The site on this Planococcaceae mycothiol acetyltransferase posed a mixed chemical problem: a binder had to cover nonpolar side chains, pair with exposed backbone and accommodate several acidic groups. The starting design, a 65-residue minibinder, met it with an extended N-terminal loop and side chains from its first and third helices. All structures were predicted, and the binding outcomes were computed from them rather than measured.

Target sequence: MNFQIRQARPGDSEAVAPLIVNAIGEIADHMTAENEPEKILQKLRAMVEGEHTRHSHRFTYVAEVDEAIAGILVLYHGKEAEALDRYLIEQLKQEGHARTIEPEAHLDEWYIDTVSVDPAFQGQRIGSRLFEYAETIVAENGGGKLALNVDLQKEGAIRLYHRLGFAITEPWTIIGEPFHHMVKTI

Starting binder sequence: QDYFFVKNRPISPEALLAAMQERYGFTPEEREELKAEVERRGDLTQEEVYELMLEFRRRIKAERQ

In silico complex, binder last:
């Protein structure tokens, strides 16, 4: 089996958008201002294809197994996040949807927005390899803090992130739901 | 195993089916069959819906051979 991780391209949008939804759930409803699954996916595909929001191909990496996209990583530096979210807020406002998009990271840290692996590709350690890839990107860009947010109820995931060297630093809230903010220094 | 790491938010069965049915290339008839089965079982967790969907995918792949 051939395995590689590469930066996403606009043409990956149909493979990538479903994996984003599976990881972020109702945050996708909020960010798209849609409540119908097909419309949410359509807007997320457009976000992947575009240049200006969090889930752009610019910030997305794909794990390929024999040329099939088996998983994704969405990674960007917190210093970029405000502009990405401002663009989305303005776009939604032009569509008639006034809302806020809450920051998910501090300005001085890299942020893992999304890691998602297709369940059909389980047992191949793709998730672990995507985390390693994120750390490589941070190291190659001078190191620093690498952060993620995890739902308080996901005890197995919290234990995994501890094993990967992340530590809980503070509470965080996204769409009214509580998270642990976890950080690893690279 | 280690899928859906971050943010790992809950997703409704309807949204999960819509996202993954397209990815797996199910026909409209196959999508309706799977949706009906999820509804029939009721109150499935997200993980249980995934497991059912993967079993369904394996069955359909075997039938197409």
């Amino acid at each position: 089996m051939n395995f590689q991780i590469r930066q996403a391209r606009p043409g990956d949008s149909e493979a990538v958008a479903p994996l984003i939804v599976n990881a972020i759930g109702e945050i996708a409803d909020h960010m798209t201002a849609e409540n119908e699954p097909e419309k949410i996916l359509q807007k997320l595909r457009a976000m992947v294809e575009g240049e200006h929001t969090r889930h752009s191909h610019r910030f997305t990496y794909v794990a390929e197994v024999d040329e099939a996209i088996a998983g994704i990583l969405v990674l960007y530096h917190g210093k970029e996040a405000e502009a990405l979210d401002r663009y989305l807020i303005e776009q939604l406002k032009q569509e008639g949807h006034a809302r806020t998009i809450e920051p998910e990271a501090h300005l001085d840290e890299w942020y893992i927005d999304t890691v998602s692996v297709d369940p059909a590709f389980q047992g191949q350690r793709i998730g672990s390899r995507l985390f390693e890839y994120a750390e490589t990107i941070v190291a190659e860009n001078g190191g620093g803090k690498l952060a993620l947010n995890v739902d308080l109820q996901k005890e197995g995931a919290i234990r995994l992130y501890h094993r990967l060297g992340f530590a809980i630093t503070e509470p965080w809230t996204i769409i009214g739901e509580p998270f642990h903010h976890m950080v690893k220094t690279i | 195993q280690d899928y859906f790491f971050v943010k790992n938010r809950p997703i409704s069965p309807e949204a999960l089916l819509a996202a993954m049915q397209e990815r797996y290339g199910f026909t409209p008839e196959e999508r309706e069959e799977l949706k009906a089965e999820v509804e029939r079982r009721g109150d499935l967790t997200q993980e249980e819906v995934y497991e059912l969907m993967l079993e369904f995918r394996r069955r359909i792949k075997a039938e197409r051979q």

In the first trial, the predicted verdict on Q1I was reduced binding. The binder's terminal Gln1 had only grazed target Gln122 and Gly123, and isoleucine made no lasting contact. So small a change in contacts did not explain the loss.

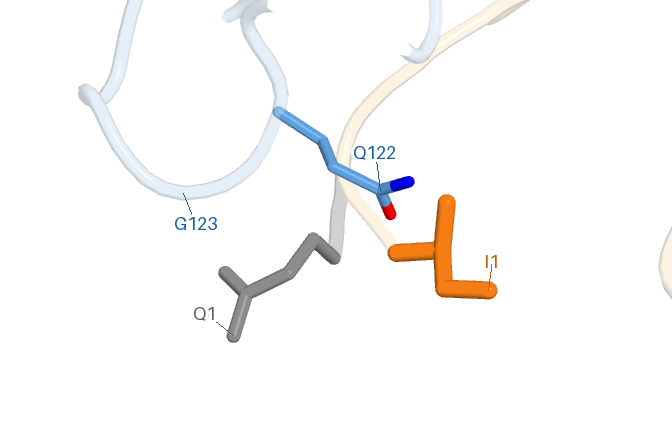
Q1I near target Gln122 and Gly123, with the old side chain gray, the new one orange and target residues blue. Here and below, any dashes link polar atoms that lie close in one sampled model; some don't hold up in repeat predictions, and the text doesn't count them.

In the variant with K7Y and E22L, modelled binding was weaker than in the starting design. Binder Lys7 had formed salt bridges with target Glu104 and Asp113, whereas the uncharged tyrosine lay against target Lys154 instead. Binder Phe5 also lost its backbone pairing with target Val115. Binder position 22 had no stable contact before or after, so the lost charge was the likelier cause.

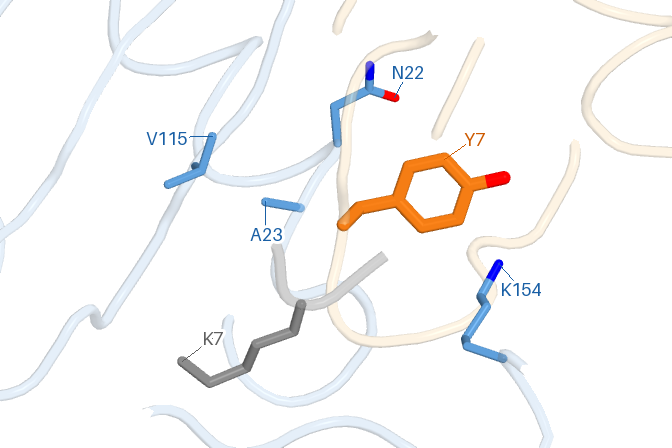
K7Y with target Asn22, Ala23, Val115 and Lys154, the old binder laid onto the new pose.

Y24L was predicted to make the binder bind far worse. Tyr24, on its first helix, had hydrogen-bonded to target Asp118 and rested against Ala120. Leucine has no hydroxyl to offer the carboxylate, which may explain why no reliable pose emerged.

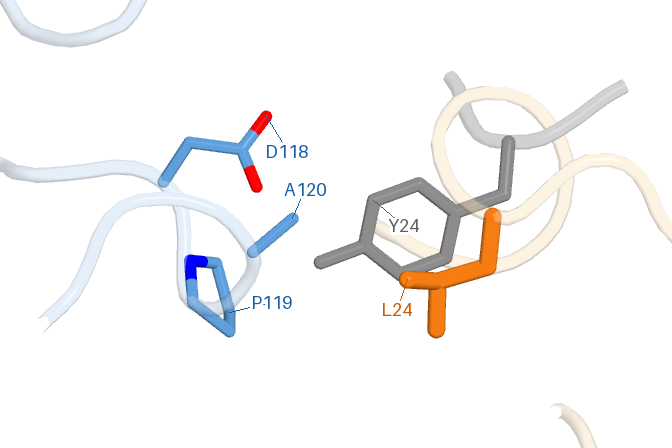
Y24L beside target Asp118, Pro119 and Ala120.

Together, R9H and E47W probably left the binder holding the target about as tightly, according to the prediction. Histidine gave up the salt bridges from binder Arg9 to target Glu26 and Asp151, but kept the backbone bond to Ala23 and the packing against Ile24, Ile27 and Phe179. Those retained contacts may have mattered more than the charge. Binder Glu47 had been peripheral, and tryptophan found no regular partner.

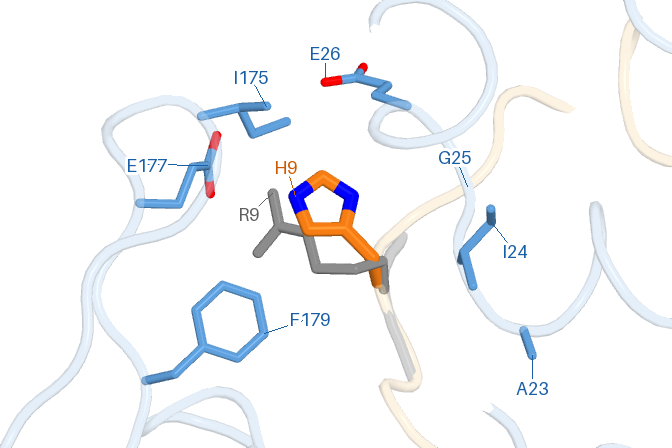
R9H among target Ala23, Ile24, Glu26, Glu177 and Phe179.

With Y3P and F5L, the modelled binder appeared to bind more tightly, and this became the best design so far. The binder's loop rearranged. Tyr3 had lain against target Val117, Pro119 and Gln122, whereas Pro3 met Ala157 and Leu160. Leu5 settled against target Ala23 and Ser116, while binder Phe4 took over the Gly127, Phe131 and Leu160 patch formerly covered by Phe5. Proline's restricted backbone may have favored this arrangement, but neither replacement was tested alone.

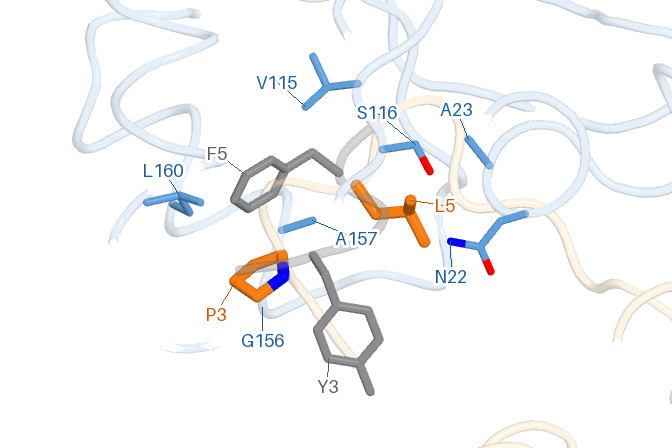
Y3P and F5L with target Ala23, Val115, Ser116, Ala157 and Leu160.

The computed outcome of P3K with L54I was a greatly destabilized complex. Lysine kept a backbone hydrogen bond to target Tyr161 but lost proline's packing against Ala157 and Leu160, a nonpolar surface poorly suited to a charge. Binder Ile54, on the third helix, touched target Pro119 and Ala120 as leucine had. The contacts thus pointed toward P3K without accounting for the size of the loss.

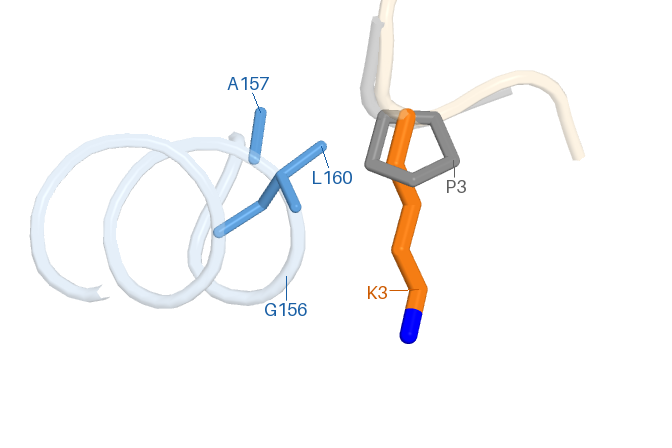
P3K beside target Gly156, Ala157 and Leu160.

The predicted verdict on E22F was essentially unchanged binding. In the best design so far, binder Glu22 formed a salt bridge with target Arg45 but also sat near the like-charged Glu38. Phenylalanine removed both the attraction and the repulsion, which may have cancelled out, and it only brushed target Leu41.

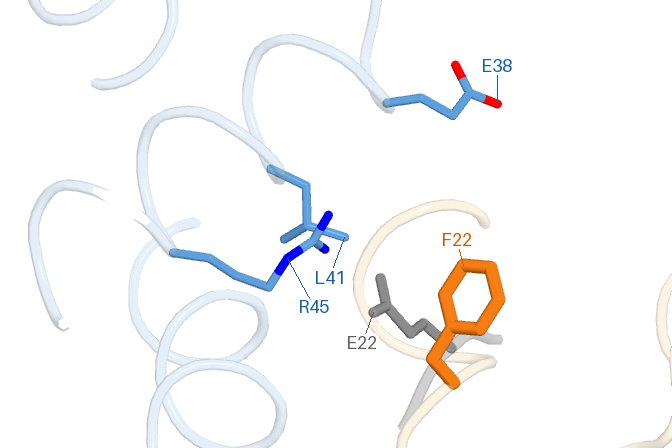
E22F near target Glu38, Leu41 and Arg45.

In the variant with K7H and R23F, computed binding was far weaker, and no dependable pose was found. Binder Lys7 had paired with target Glu104 and Asp113. Binder Arg23 had formed a salt bridge with target Asp118 and hydrogen bonds to the backbone of Ala15 and Ile69. Neither a mostly neutral histidine nor a phenylalanine would be expected to reproduce these interactions, and their separate effects were unresolved.

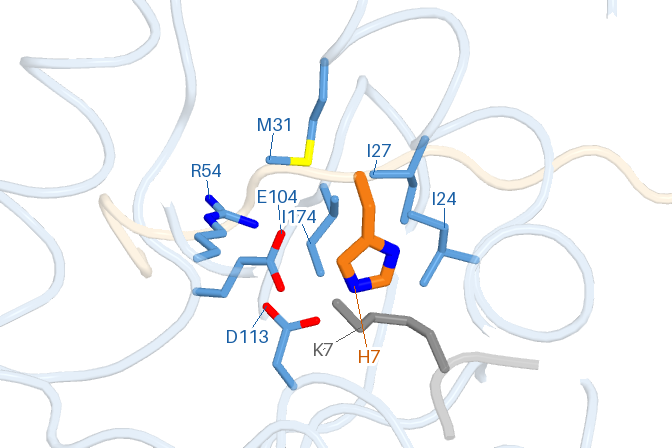
K7H with target Ile24, Ile27, Glu104 and Asp113, the variant laid onto the earlier design's pose.

V6I with K7H was predicted to make the binder bind worse. The pose shifted, and His7 hydrogen-bonded to target Asn22 and Lys154 instead of reaching the acidic pair. Binder Val6 had paired with the backbone of target Val115 and nestled against Ile112, Phe131 and Tyr161, whereas Ile6 merely skimmed that strand. Losing the lysine may have let the loop slip.

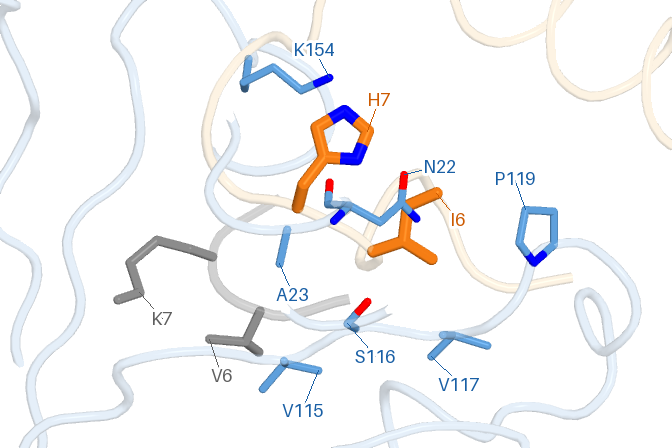
V6I and K7H with target Asn22, Val115, Ser116 and Lys154, the old binder laid onto the new pose.

F4K with V6I probably left predicted binding about as tight as before. With binder Lys7 present, Ile6 kept the Val115 backbone pairing and most of valine's packing, which implicated histidine in the preceding loss. Binder Lys4 left the nonpolar patch held by phenylalanine and paired with the backbone of target Val117. Binder Asp2 moved against target Arg125 and Gly127, perhaps in compensation.

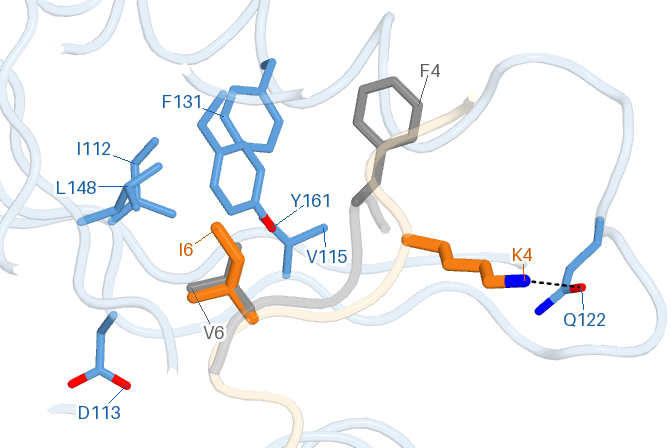
V6I and F4K with target Ile112, Val115, Gln122, Phe131 and Tyr161.

With M20I and R23Q, the binder appeared to bind far less tightly in the model. Binder Gln23 still hydrogen-bonded to target Asp118, but the salt bridge and the bonds to Ala15 and Ile69 were gone. A shorter, neutral amide presumably could not span the partners of the guanidinium group. Binder Met20 had made only glancing contact and Ile20 made none that persisted, although its contribution could not be excluded.

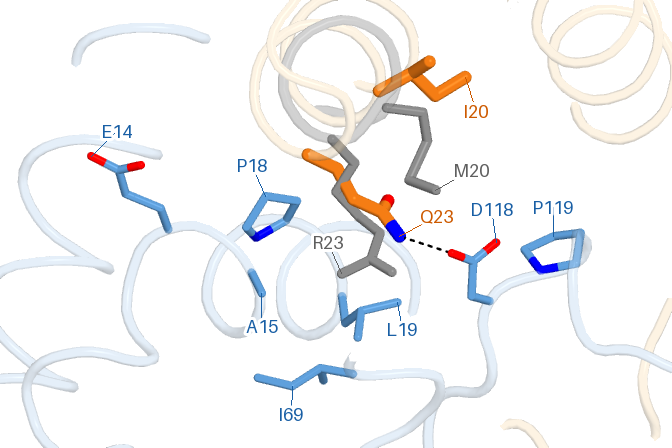
R23Q and M20I with target Ala15, Pro18, Ile69 and Asp118.

The computed outcome of N8D with L54V was a complex of about the same stability. Binder Asp8 kept asparagine's backbone bond to target Ala23 and added a salt bridge with Lys154, without evident net benefit. Binder Val54 still covered target Pro119 and Ala120.

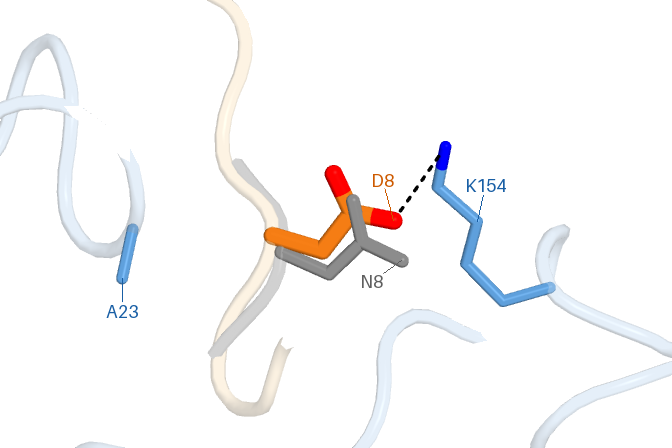
N8D beside target Ala23 and Lys154.

The predicted verdict on F4L with K7M was reduced binding. Binder Leu4 moved to target Val117, as lysine had done in a tolerated variant. Binder Met7 preserved packing against target Ile24, Ile27 and Phe179 but lost the salt bridges to Glu104 and Asp113. Lysine's hydrocarbon portion therefore seemed insufficient without its charge.

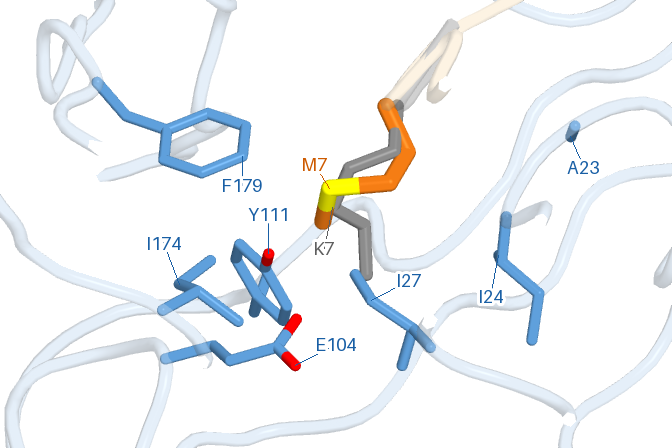
K7M among target Ile24, Ile27, Glu104, Ile174 and Phe179.

In the variant with D2F and P10E, modelled binding was weaker. Binder position 2 remained at the fringe, near target Gln122. Binder Glu10 gained a salt bridge with target Lys154, where proline had lightly touched Gly25 and Glu26. Meanwhile, binder Pro3 lost its bond to target Tyr161, and binder Arg9 its contact with target Ile27. The loop may have loosened without the proline, but the contacts did not single out either replacement.

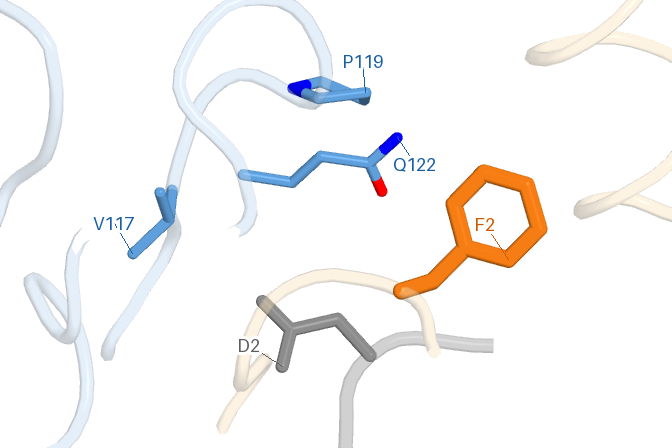
D2F near target Val117, Pro119 and Gln122.

F4Y was predicted to make the binder bind much as before. Tyrosine covered target Gly127, Ser128, Phe131 and Leu160 just as phenylalanine had, and its hydroxyl found no hydrogen-bonding partner on the target.

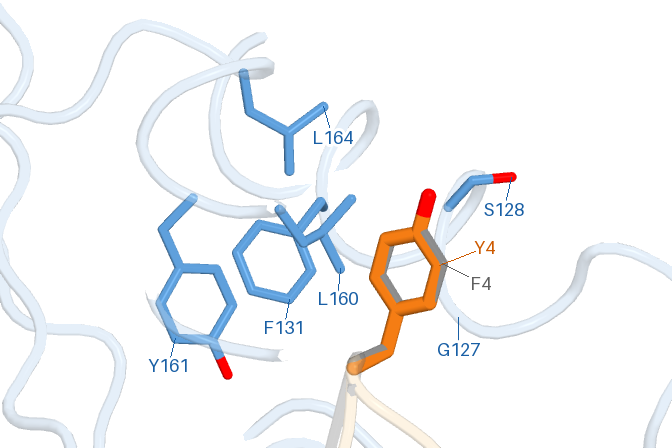
F4Y against target Gly127, Ser128, Phe131 and Leu160.

Y50R probably left the binder holding the target more tightly, as modelled, and it was carried forward. Tyr50, on the binder's third helix, had hydrogen-bonded to target Asn22 and lain against Pro119. Arginine kept both contacts and also reached the backbone of Asn22, plausibly because it is flexible and has several hydrogen-bond donors. Binder Pro10 also gained a backbone bond with target Glu26, though this had appeared with F4Y too, without benefit.

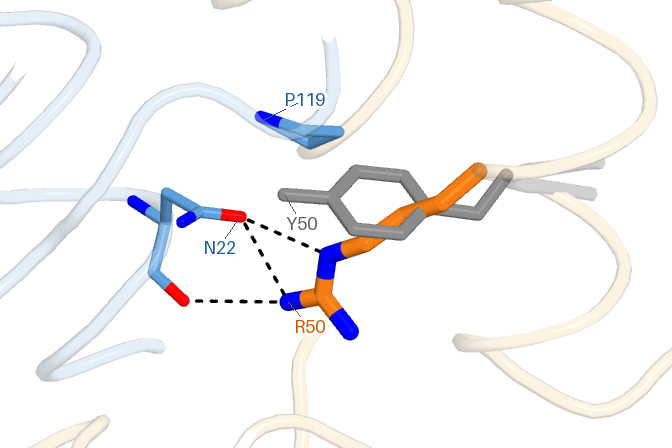
Y50R beside target Asn22 and Pro119.

With E22L and L54V, the binder appeared to bind more tightly in the prediction, and both were kept. Binder Leu22 exchanged glutamate's mixed electrostatics for nonpolar contact with target Pro18 and Leu41, a fit that phenylalanine had not achieved. Binder Val54 retained leucine's contacts with target Pro119 and Ala120. The new packing was the likelier source of the gain, but it depended on context, since Leu22 had made no lasting contact alongside K7Y.

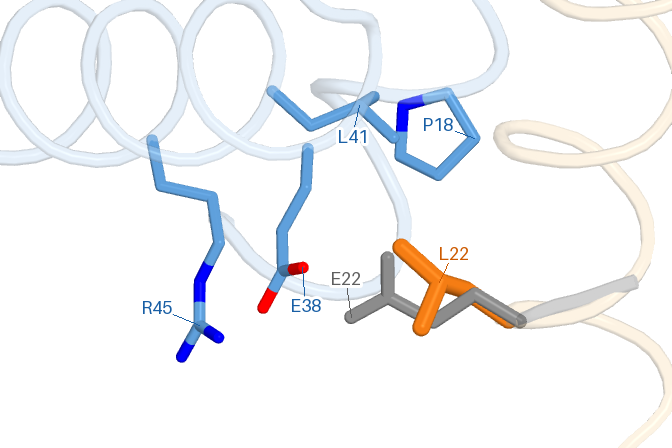
E22L among target Pro18, Glu38, Leu41 and Arg45.

This last variant was the best overall. It carried Y3P, F5L, E22L, Y50R and L54V, and it was predicted to bind far better than the starting design, with a confidently modelled interface.

Final binder sequence: QDPFLVKNRPISPEALLAAMQLRYGFTPEEREELKAEVERRGDLTQEEVRELMVEFRRRIKAERQ

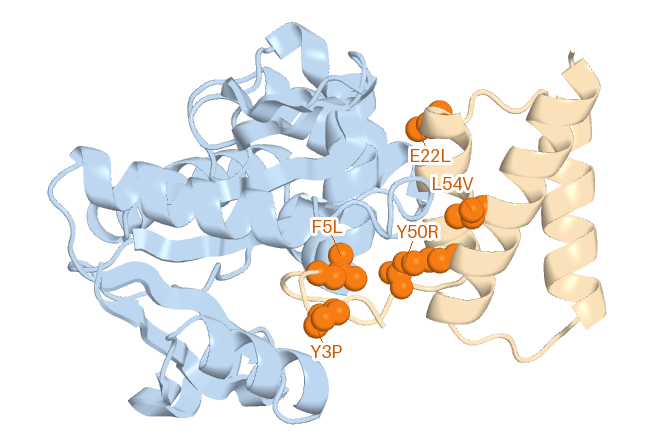
The final complex, with the target pale blue, the binder pale orange and side chains that differ from the start as orange spheres.

Overall, the predictions favored a binder anchored by Lys7 at target Glu104 and Asp113, and by Arg23 and Tyr24 around target Asp118. Every variant that replaced one of these fared worse, although only Tyr24 was tested alone. In the binder's loop, the models favored Pro3 together with Leu5, a branched aliphatic residue at position 6 against the target's Val115 strand, and backbone pairing from positions 8 and 9 to target Ala23. On the binder's helices, they favored Arg50 at target Asn22, and Leu22 against target Pro18 and Leu41 in combination with Val54 over Pro119 and Ala120.

Binder positions 4, 8 and 9 tolerated some change, and added salt bridges to target Lys154 brought no evident gain. The changes to avoid, as predicted, were uncharged residues at binder positions 7 and 23, leucine in place of Tyr24, probably lysine at position 3, and possibly hydrophobic residues at the loosely held N-terminus.